Client: The target is a SPOR domain-containing protein from Bacteriovoracales: MKKIIAILMLATSFFANAQTLREQCENAYYATGYVKLHQYKIVVNWARISDHALVELENILYSDNFKVLKEKELPNYKTLYVLKESNGEDAYYYEAALAKLESLTGNKASCVYDL

The starting antibody Fv, numbered sequentially along each chain: VH: QVQLQQSGAELVKPGASVKLSCKASGYTFTSKYMYWVKQRPGQGLEWIGEIRPSSGSTNFNEKFKSKATLTVDKSSSTAYMQLSSLTSEDSAVYYCTRGRYFDYWGQGTLVTVSA VL: DIQMTQSPASLSVSVGETVTITCRASENIIKRIAWYQQKQGKSPQLLVYARSLLMDGVPSRFSGSGSGTQYSLKINSLQSEDFGSYYCQHKGIIGVTFGGGTKLEIK

Here is the predicted structure of the unmutated complex.
């Protein structure tokens, strides 16, 4: 069962090359129940972030758009964030915010799994 | 033009409560957190707390958690701070300020607690 | 909770001099620092945010720098309008900490 679920999640990730991360995670939630709805994780490497990108990144992380469920300090000036959609904006708004977050950090966000 | 207009000076007795207001204009009120800052005469700045106008969610400096109550009225774009059980230690100028980097400040409200 | 130790507490200097104000954080704050100027009887005004970014209208004689736990505001070639109090500030996820302030006075 866990192998089959992991394969389905990987296949869902493959199909998400035609979907936004938000759509991918939502589909995985309804398909498996092991993904948290409207929650995302990303690692920020602060040593790579310019002062301007810091401002834009923090405007996204600490805005109305997301509730920060977890902020975990990692070695080497990295922080793990777990974010939840919070203000009831439509899917387009959250998709744009997630894309900007990935662009500013140079890292991909991913679904939050409960495996 | 962004403006934070604060209510007028208050002269109050020890043990009383006071409710200060901060009316925002020139931006979308719910797009920025509102912060409150205390400054005693000739002293530095102290953060009291923050409120997210879209949800009413608050966080406080532990020092002020039992002293201050923060609320908003979204329909009038106004933030409020109530200070309770006033003592001479509460005599200060109180500022409202917005956003993660405090880019705009109210003019301040002087509260004088005098027997 | 992060503490910000600001120094010096006061300075007496002449117009044209260069001043450096320092803040030390109790732990790495990763450039999450701002600097404010307050003239007597006025609200604070943001000068520098995110370590080195100047607010619009702030003269280029102001600069912010630092990393890790130690940060500075530098004022080159002081002008008469630069006298007043200066505060550093850290803003984390939750919580805001100001430094104790630096009063900059005419010698």
């Amino acid at each position: 069962m866990k192998k089959i679920i992991a394969i389905l999640m990987l296949a869902t990730s493959f199909f998400a090359n035609a979907q936004t991360l938000r759509e991918q995670c939502e589909n995985a939630y309804y398909a498996t129940g092991y993904v948290k709805l409207h929650q995302y994780k990303i690692v920020v490497n602060w040593a790579r972030i310019s002062d301007h990108a810091l401002v834009e990144l923090e405007n996204i992380l600490y805005s109305d758009n997301f509730k920060v469920l977890k902020e975990k300090e990692l070695p080497n000036y990295k922080t793990l964030y777990v974010l939840k959609e919070s203000n009831g904006e439509d899917a387009y708004y959250y998709e744009a915010a997630l894309a900007k977050l990935e662009s500013l950090t140079g890292n991909k966000a991913s679904c939050v799994y409960d495996l | 033009q962004v403006q934070l207009q604060q209510s007028g000076a208050e002269l109050v007795k020890p043990g009383a409560s006071v409710k200060l207001s901060c009316k925002a204009s020139g931006y979308t009120f719910t797009s920025k957190y509102m912060y409150w800052v205390k400054q005693r005469p000739g002293q530095g700045l102290e953060w009291i707390g923050e409120i997210r106008p879209s949800s009413g969610s608050t966080n406080f400096n532990e020092k002020f958690k039992s002293k201050a109550t923060l609320t908003v009225d979204k329909s009038s774009s106004t933030a409020y701070m109530q200070l309770s059980s006033l003592t001479s230690e509460d005599s200060a100028v109180y500022y409202c300020t917005r956003g993660r980097y405090f880019d705009y400040w109210g003019q301040g409200t002087l509260v004088t607690v005098s027997a | 909770d992060i503490q910000m130790t600001q120094s010096p507490a006061s300075l007496s200097v002449s117009v044209g001099e260069t001043v450096t104000i320092t803040c030390r954080a109790s732990e790495n704050i990763i450039k999450r620092i701002a600097w404010y100027q307050q003239k007597q009887g006025k609200s604070p005004q943001l000068l520098v945010y995110a370590r080195s970014l100047l607010m619009d209208g702030v003269p280029s004689r102001f600069s912010g720098s630092g990393s890790g736990t130690q940060y500075s505001l530098k004022i080159n070639s002081l002008q008469s309008e630069d006298f007043g109090s200066y505060y550093c500030q850290h803003k984390g996820i939750i919580g805001v900490t100001f430094g104790g302030g630096t009063k900059l006075e005419i010698k």

Consultant: Every structure and outcome here is a prediction, with no measurements behind it.

Client: Would VH Y33P + VL R32W + VL L53I hurt the binder's grip?

Consultant: Yes, predicted binding weakens. VL Arg32 lies against target Trp46, pairs with Glu58 and hydrogen-bonds to Tyr81. VL Leu53 rests on target Asp51 and His52, while VH Tyr33 grazes Tyr62. The mutant has no reliable pose. Losing arginine's charge is one plausible cause.

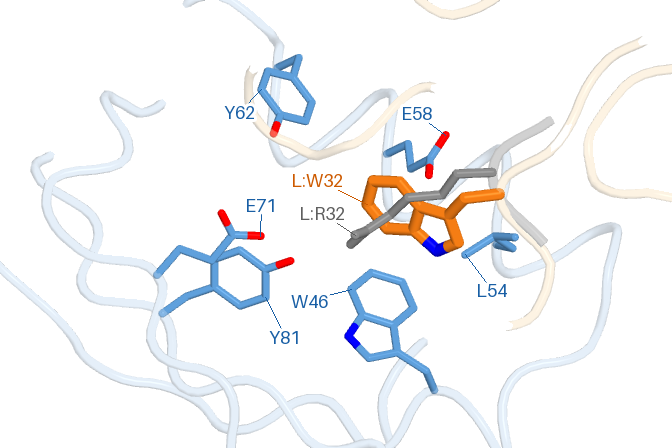
VL R32W near target Trp46, Glu58 and Tyr81, with the old side chain gray, the new one orange and target residues blue. The close-ups each come from a single predicted structure, whose polar contacts are dashed; only those that persist from model to model count as bonds in the text.

Client: Is VH S54R + VL R32M + VL Y49I likely to strengthen binding?

Consultant: No, it probably weakens it, and no dependable pose emerges. Methionine is long like VL Arg32 but cannot form its salt bridge. The mutant also replaces VL Tyr49, a framework residue covering target Val55, and VH Ser54, at the edge of target Asp64, so blame stays uncertain.

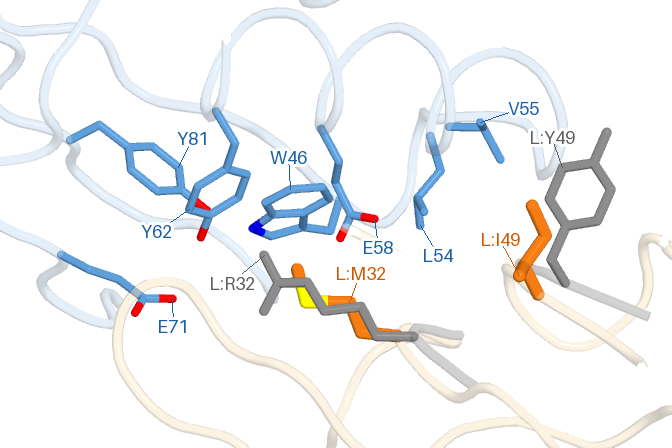
VL R32M and Y49I near target Trp46, Val55 and Glu58.

Client: True or false: VL S52M + L53F would outperform the baseline.

Consultant: False, it is predicted to underperform, with no convincing pose. In CDR-L2, Ser52 hydrogen-bonds to target Asp51, and Leu53 sits against that residue and His52. Methionine lacks serine's hydroxyl, and phenylalanine may crowd the helix.

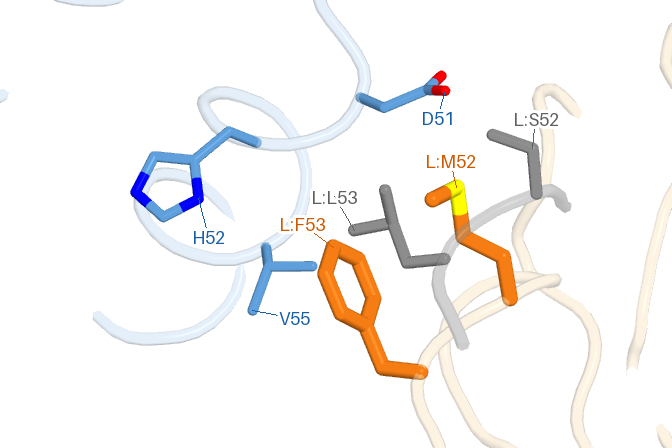
VL S52M and L53F beside target Asp51, His52 and Val55.

Client: Quick check on VL I30D + K31R + I93F: gain, loss or wash?

Consultant: A predicted gain, making this the baseline. VL Asp30 keeps isoleucine's packing on target Trp46 and adds a hydrogen bond, though it sits near the like-charged Glu73. VL Arg31 retains lysine's bonds to target Asp51 and the Ile49 backbone, and also reaches Leu54 and the Trp46 backbone.

VL Phe93 trades target Tyr62 and Tyr81 for the strand residues Val68 and Leu69, stays against Glu71 and adds a backbone hydrogen bond to it. The unchanged VL Arg32 picks up target Leu54 and Glu73. No substitution can take sole credit.

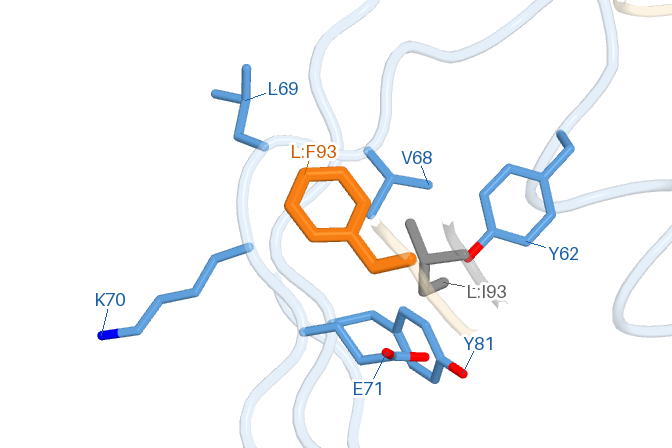
VL I93F among target Tyr62, Val68, Leu69, Glu71 and Tyr81.

Client: Would VH Y101P + VL D30N + VL F93L loosen the grip?

Consultant: No, predicted binding improves, and all three carry forward. VL Asn30 stays on target Trp46 and hydrogen-bonds to Glu73, plausibly relieving aspartate's repulsion. VL Leu93 keeps target Val68 and Glu71, exchanging Leu69 for Lys70. The gain comes despite VH Pro101 giving up tyrosine's contacts with target Val55 and Glu58, and VH Arg100 no longer resting on Glu58.

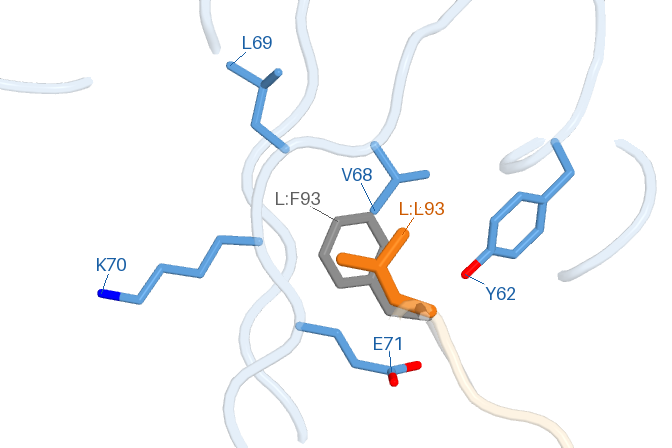
VL F93L beside target Val68, Leu69, Lys70 and Glu71.

Client: Is VH P101Y + VL L93F likely to strengthen binding?

Consultant: No, it is probably neutral, so the baseline stays. VH Tyr101 recovers target Val55 and Glu58, and VH Arg100 settles against Glu58 again. VL Phe93 swaps target Lys70 for Leu69 and adds a backbone hydrogen bond to Tyr62. This mutant differs from the previous baseline only by VL Asn30, which suggests that asparagine drove the last gain.

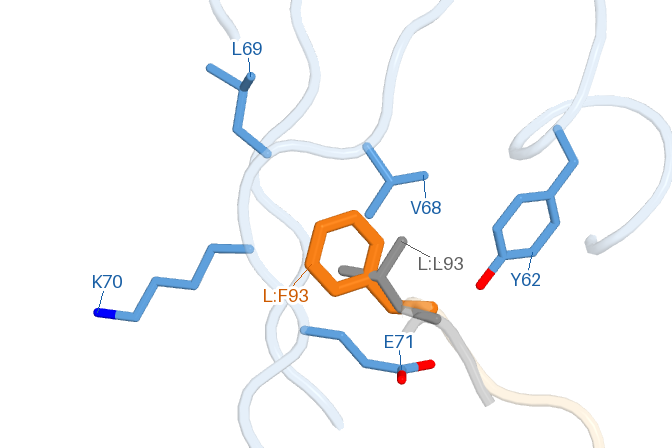
VL L93F near target Tyr62, Val68, Leu69 and Glu71.

Client: True or false: VL A50R + L93W would beat the baseline.

Consultant: False, it is predicted to fall far short, without a trustworthy pose. VL Ala50 only brushes target Asp51, Leu54 and Val55, where arginine may not fit. Tryptophan could likewise be too large for VL Leu93's place against the target strand, although phenylalanine fits there.

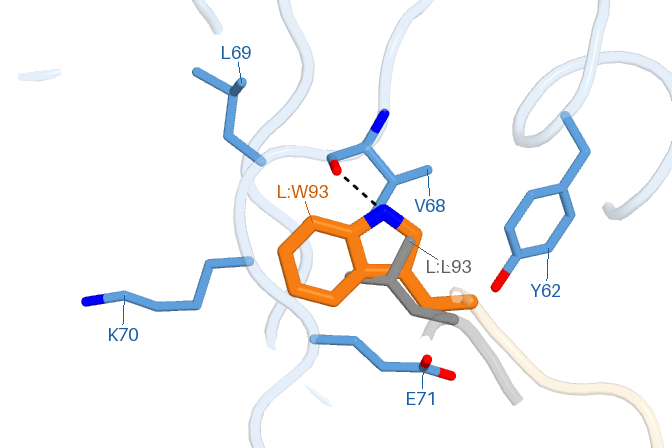
VL L93W beside target Tyr62 and the strand from Val68 to Glu71.

Client: VH R100K + VL N30E + VL R51W: gain, loss or wash?

Consultant: A large predicted loss, with the pose unresolved. VL Glu30 would put negative charge where asparagine bonds to target Glu73, and VL Trp51 cannot keep arginine's salt bridge to target Asp51. VH Lys100 preserves charge but lacks arginine's flat tip, which may help it lie against target Tyr62.

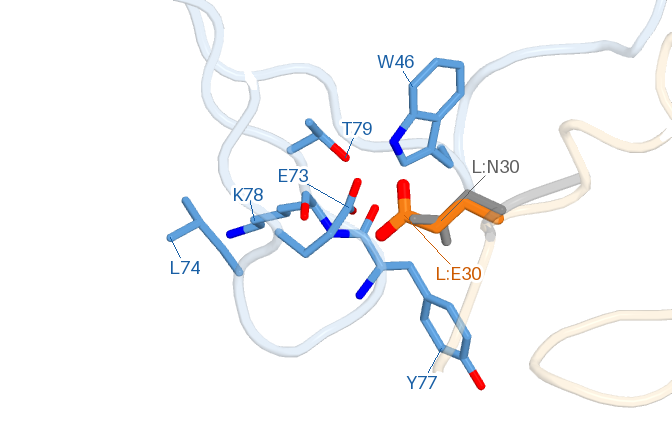
VL N30E, laid onto the earlier design's pose, near target Trp46, Glu73 and Tyr77.

Client: Would VH S57E + VH R100M + VL R51Y hurt binding?

Consultant: Yes, predicted binding drops sharply, and the placement becomes uncertain. VH Ser57 hardly meets target Lys67, so it has little to lose. More suspect are replacing VH Arg100 on target Tyr62 and removing VL Arg51's charge beside target Asp51, but these arginines again change together.

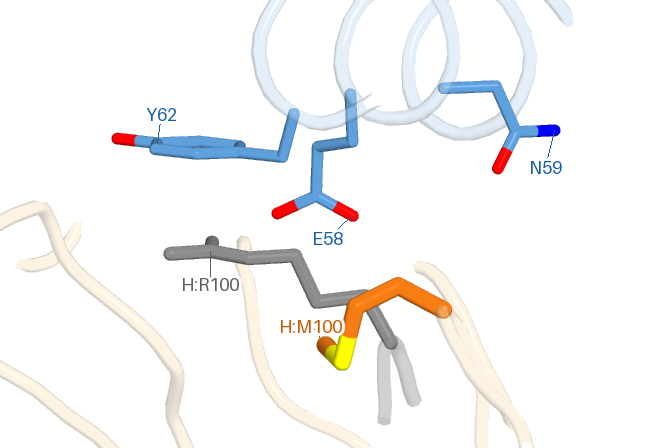
VH R100M near target Glu58, Asn59 and Tyr62.

Client: Is VL R32Y + L53P + L93H likely to strengthen binding?

Consultant: No, it probably weakens it greatly, leaving no credible pose. VL Arg32 now touches target Trp46 and Leu54, bonds to Tyr81 and pairs with Glu71 and Glu73. Tyrosine cannot balance those acids. Proline may distort CDR-L2, and histidine is more polar than the VL leucine lying against target Val68.

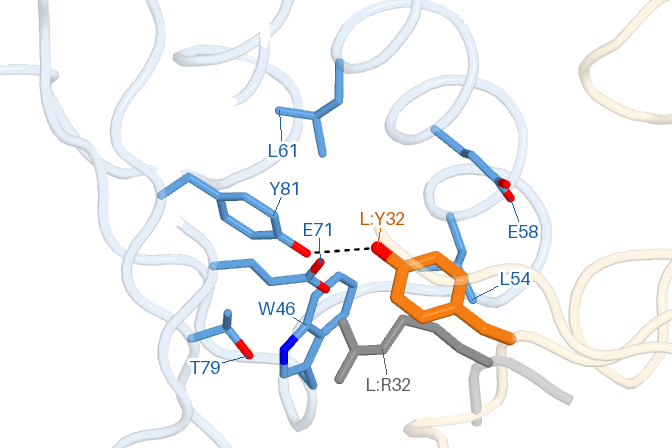
VL R32Y among target Trp46, Leu54, Glu58, Glu71 and Tyr81.

Client: True or false: VH Y33I + VL R32L would outperform the baseline.

Consultant: False, it is expected to do far worse, and no clear pose forms. VL Leu32 offers a greasy surface but none of arginine's polar bonds. VH Ile33 also removes a ring that now rests on target Tyr62, so either change could matter.

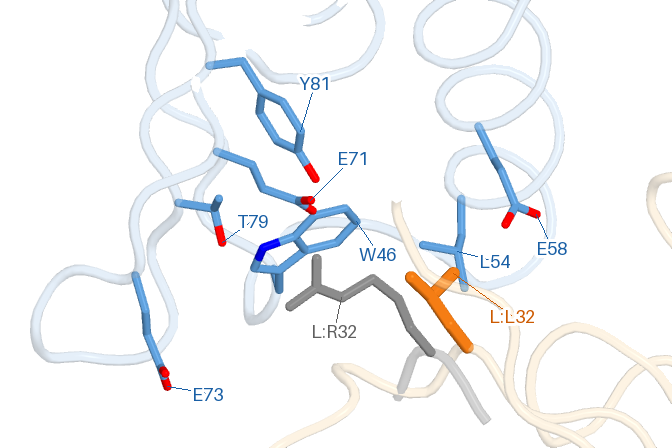
VL R32L near target Trp46, Glu71, Glu73 and Tyr81.

Client: Quick check on VL N30D + R31K + L93F: gain, loss or wash?

Consultant: A large predicted loss, although the mutant still docks. VL Asp30 bonds to target Trp46 instead of Glu73, and VL Lys31 keeps arginine's polar bonds. VL Phe93 leaves target Lys70 for Tyr62, and VL Asn28 gains target Tyr77. Losing the Glu73 bond may contribute, but the contacts don't explain so steep a drop.

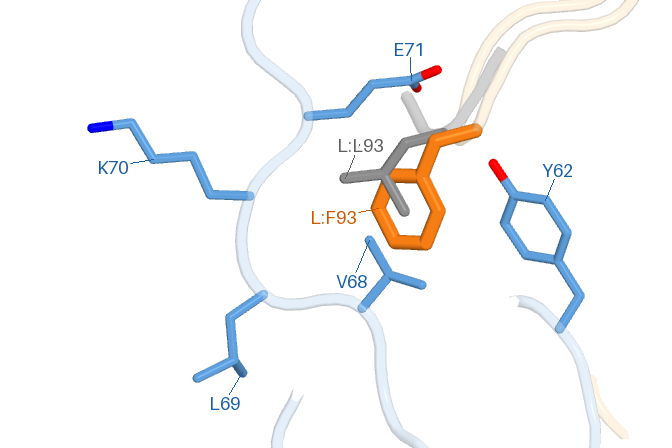
VL L93F against target Tyr62, Val68 and Glu71.

Client: Would VH S54E + VL R32Q + VL A50G hurt the grip?

Consultant: Yes, predicted binding is far weaker, with no settled pose. VH Ser54 now hydrogen-bonds to target Asp64, which would likely repel glutamate. VL Gln32 can form hydrogen bonds but not arginine's salt bridges, and VL Gly50 may loosen its loop.

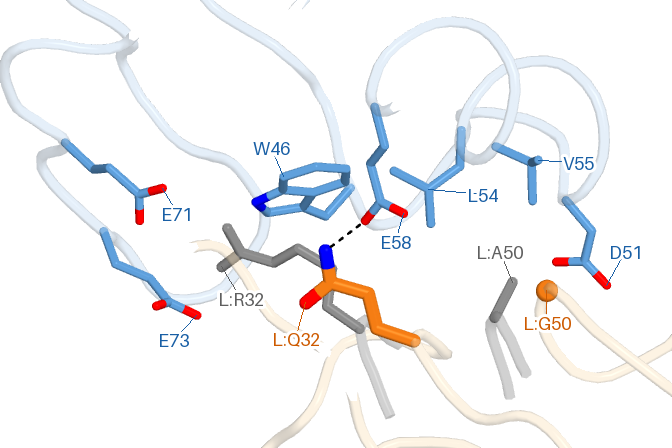
VL R32Q and A50G near target Trp46, Asp51, Leu54, Glu71 and Glu73.

Client: Is VH S54Y + VL R31N + VL L53V likely to strengthen binding?

Consultant: No, it probably weakens it a great deal. VL Asn31, shorter and uncharged, loses arginine's bonds to target Asp51 and the Trp46 and Ile49 backbone. VH Tyr54 lets go of target Asp64, while VL Val53 preserves leucine's contacts. The pose shifts, parting VH Arg52 from target Asp64 and Phe66, and VL Asn30 from target Glu73. The lost polar anchors seem the likeliest cause.

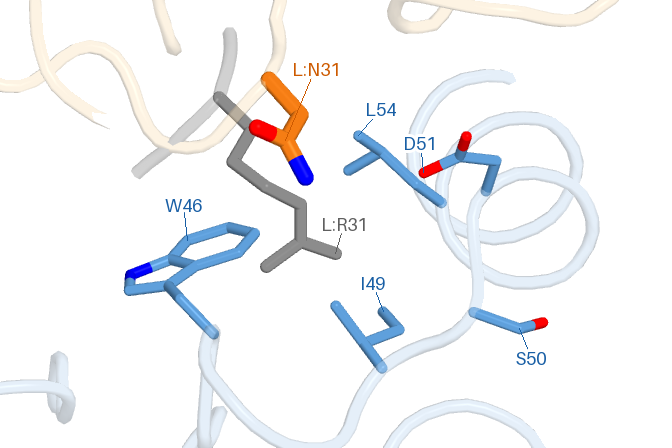
VL R31N near target Trp46, Ile49, Asp51 and Leu54.

Client: True or false: VH P101Y + VL K91Q would outperform the baseline.

Consultant: True, it is predicted to do better and becomes the baseline. VH Tyr101 hydrogen-bonds to target Glu58, where proline made no lasting contact. VL Lys91 only skims that glutamate, and glutamine has no stable target contact. The restored bond may help, but Tyr101 also featured in the earlier tie, so the credit is unclear.

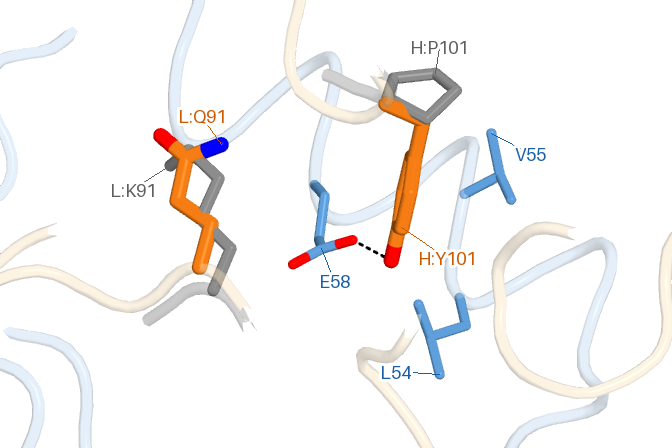
VH P101Y and VL K91Q near target Leu54, Val55 and Glu58.

Client: Which design is best overall?

Consultant: That last mutant, with a confidently modelled interface and far better predicted binding than the start. It carries VL I30N + K31R + K91Q + I93L, with VH back at its starting sequence: VH: QVQLQQSGAELVKPGASVKLSCKASGYTFTSKYMYWVKQRPGQGLEWIGEIRPSSGSTNFNEKFKSKATLTVDKSSSTAYMQLSSLTSEDSAVYYCTRGRYFDYWGQGTLVTVSA VL: DIQMTQSPASLSVSVGETVTITCRASENINRRIAWYQQKQGKSPQLLVYARSLLMDGVPSRFSGSGSGTQYSLKINSLQSEDFGSYYCQHQGLIGVTFGGGTKLEIK

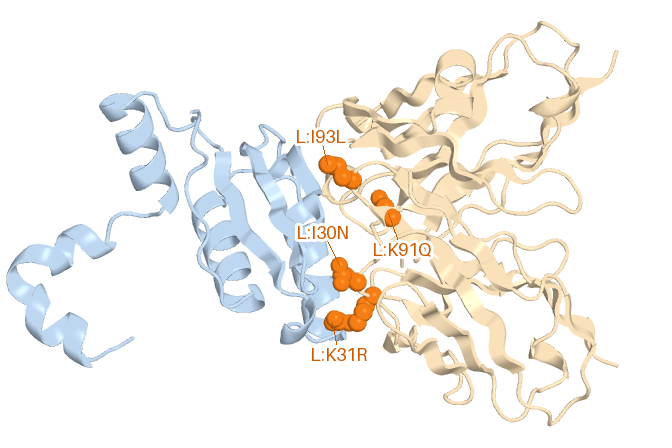
The final complex, with the target pale blue, the binder pale orange and side chains that differ from the start as orange spheres.

Client: What does this target want from a binder?

Consultant: The predictions favor arginines facing its acidic residues: VL Arg31 and Arg51 at target Asp51, VL Arg32 at target Glu71 and Glu73, VH Arg52 at target Asp64, and VH Arg100 at target Glu58.

Around them, the models favor neutral hydrogen bonders: VL Asn30 for target Glu73, VL Ser52 for target Asp51, VH Ser54 for target Asp64, and VH Tyr101 for target Glu58. Packing comes from VL Tyr49 on target Val55, VL Leu53 on target His52, and leucine or phenylalanine at VL 93 against the target strand.

They argue against acids at VL 30 or VH 54, extra bulk at VL 50 or 52, tryptophan at VL 93, and removing the charge at VL 31, 32 or 51. Every mutant replacing VL Arg32 loses its pose, but substitutions always come in groups, so these warnings remain inferences.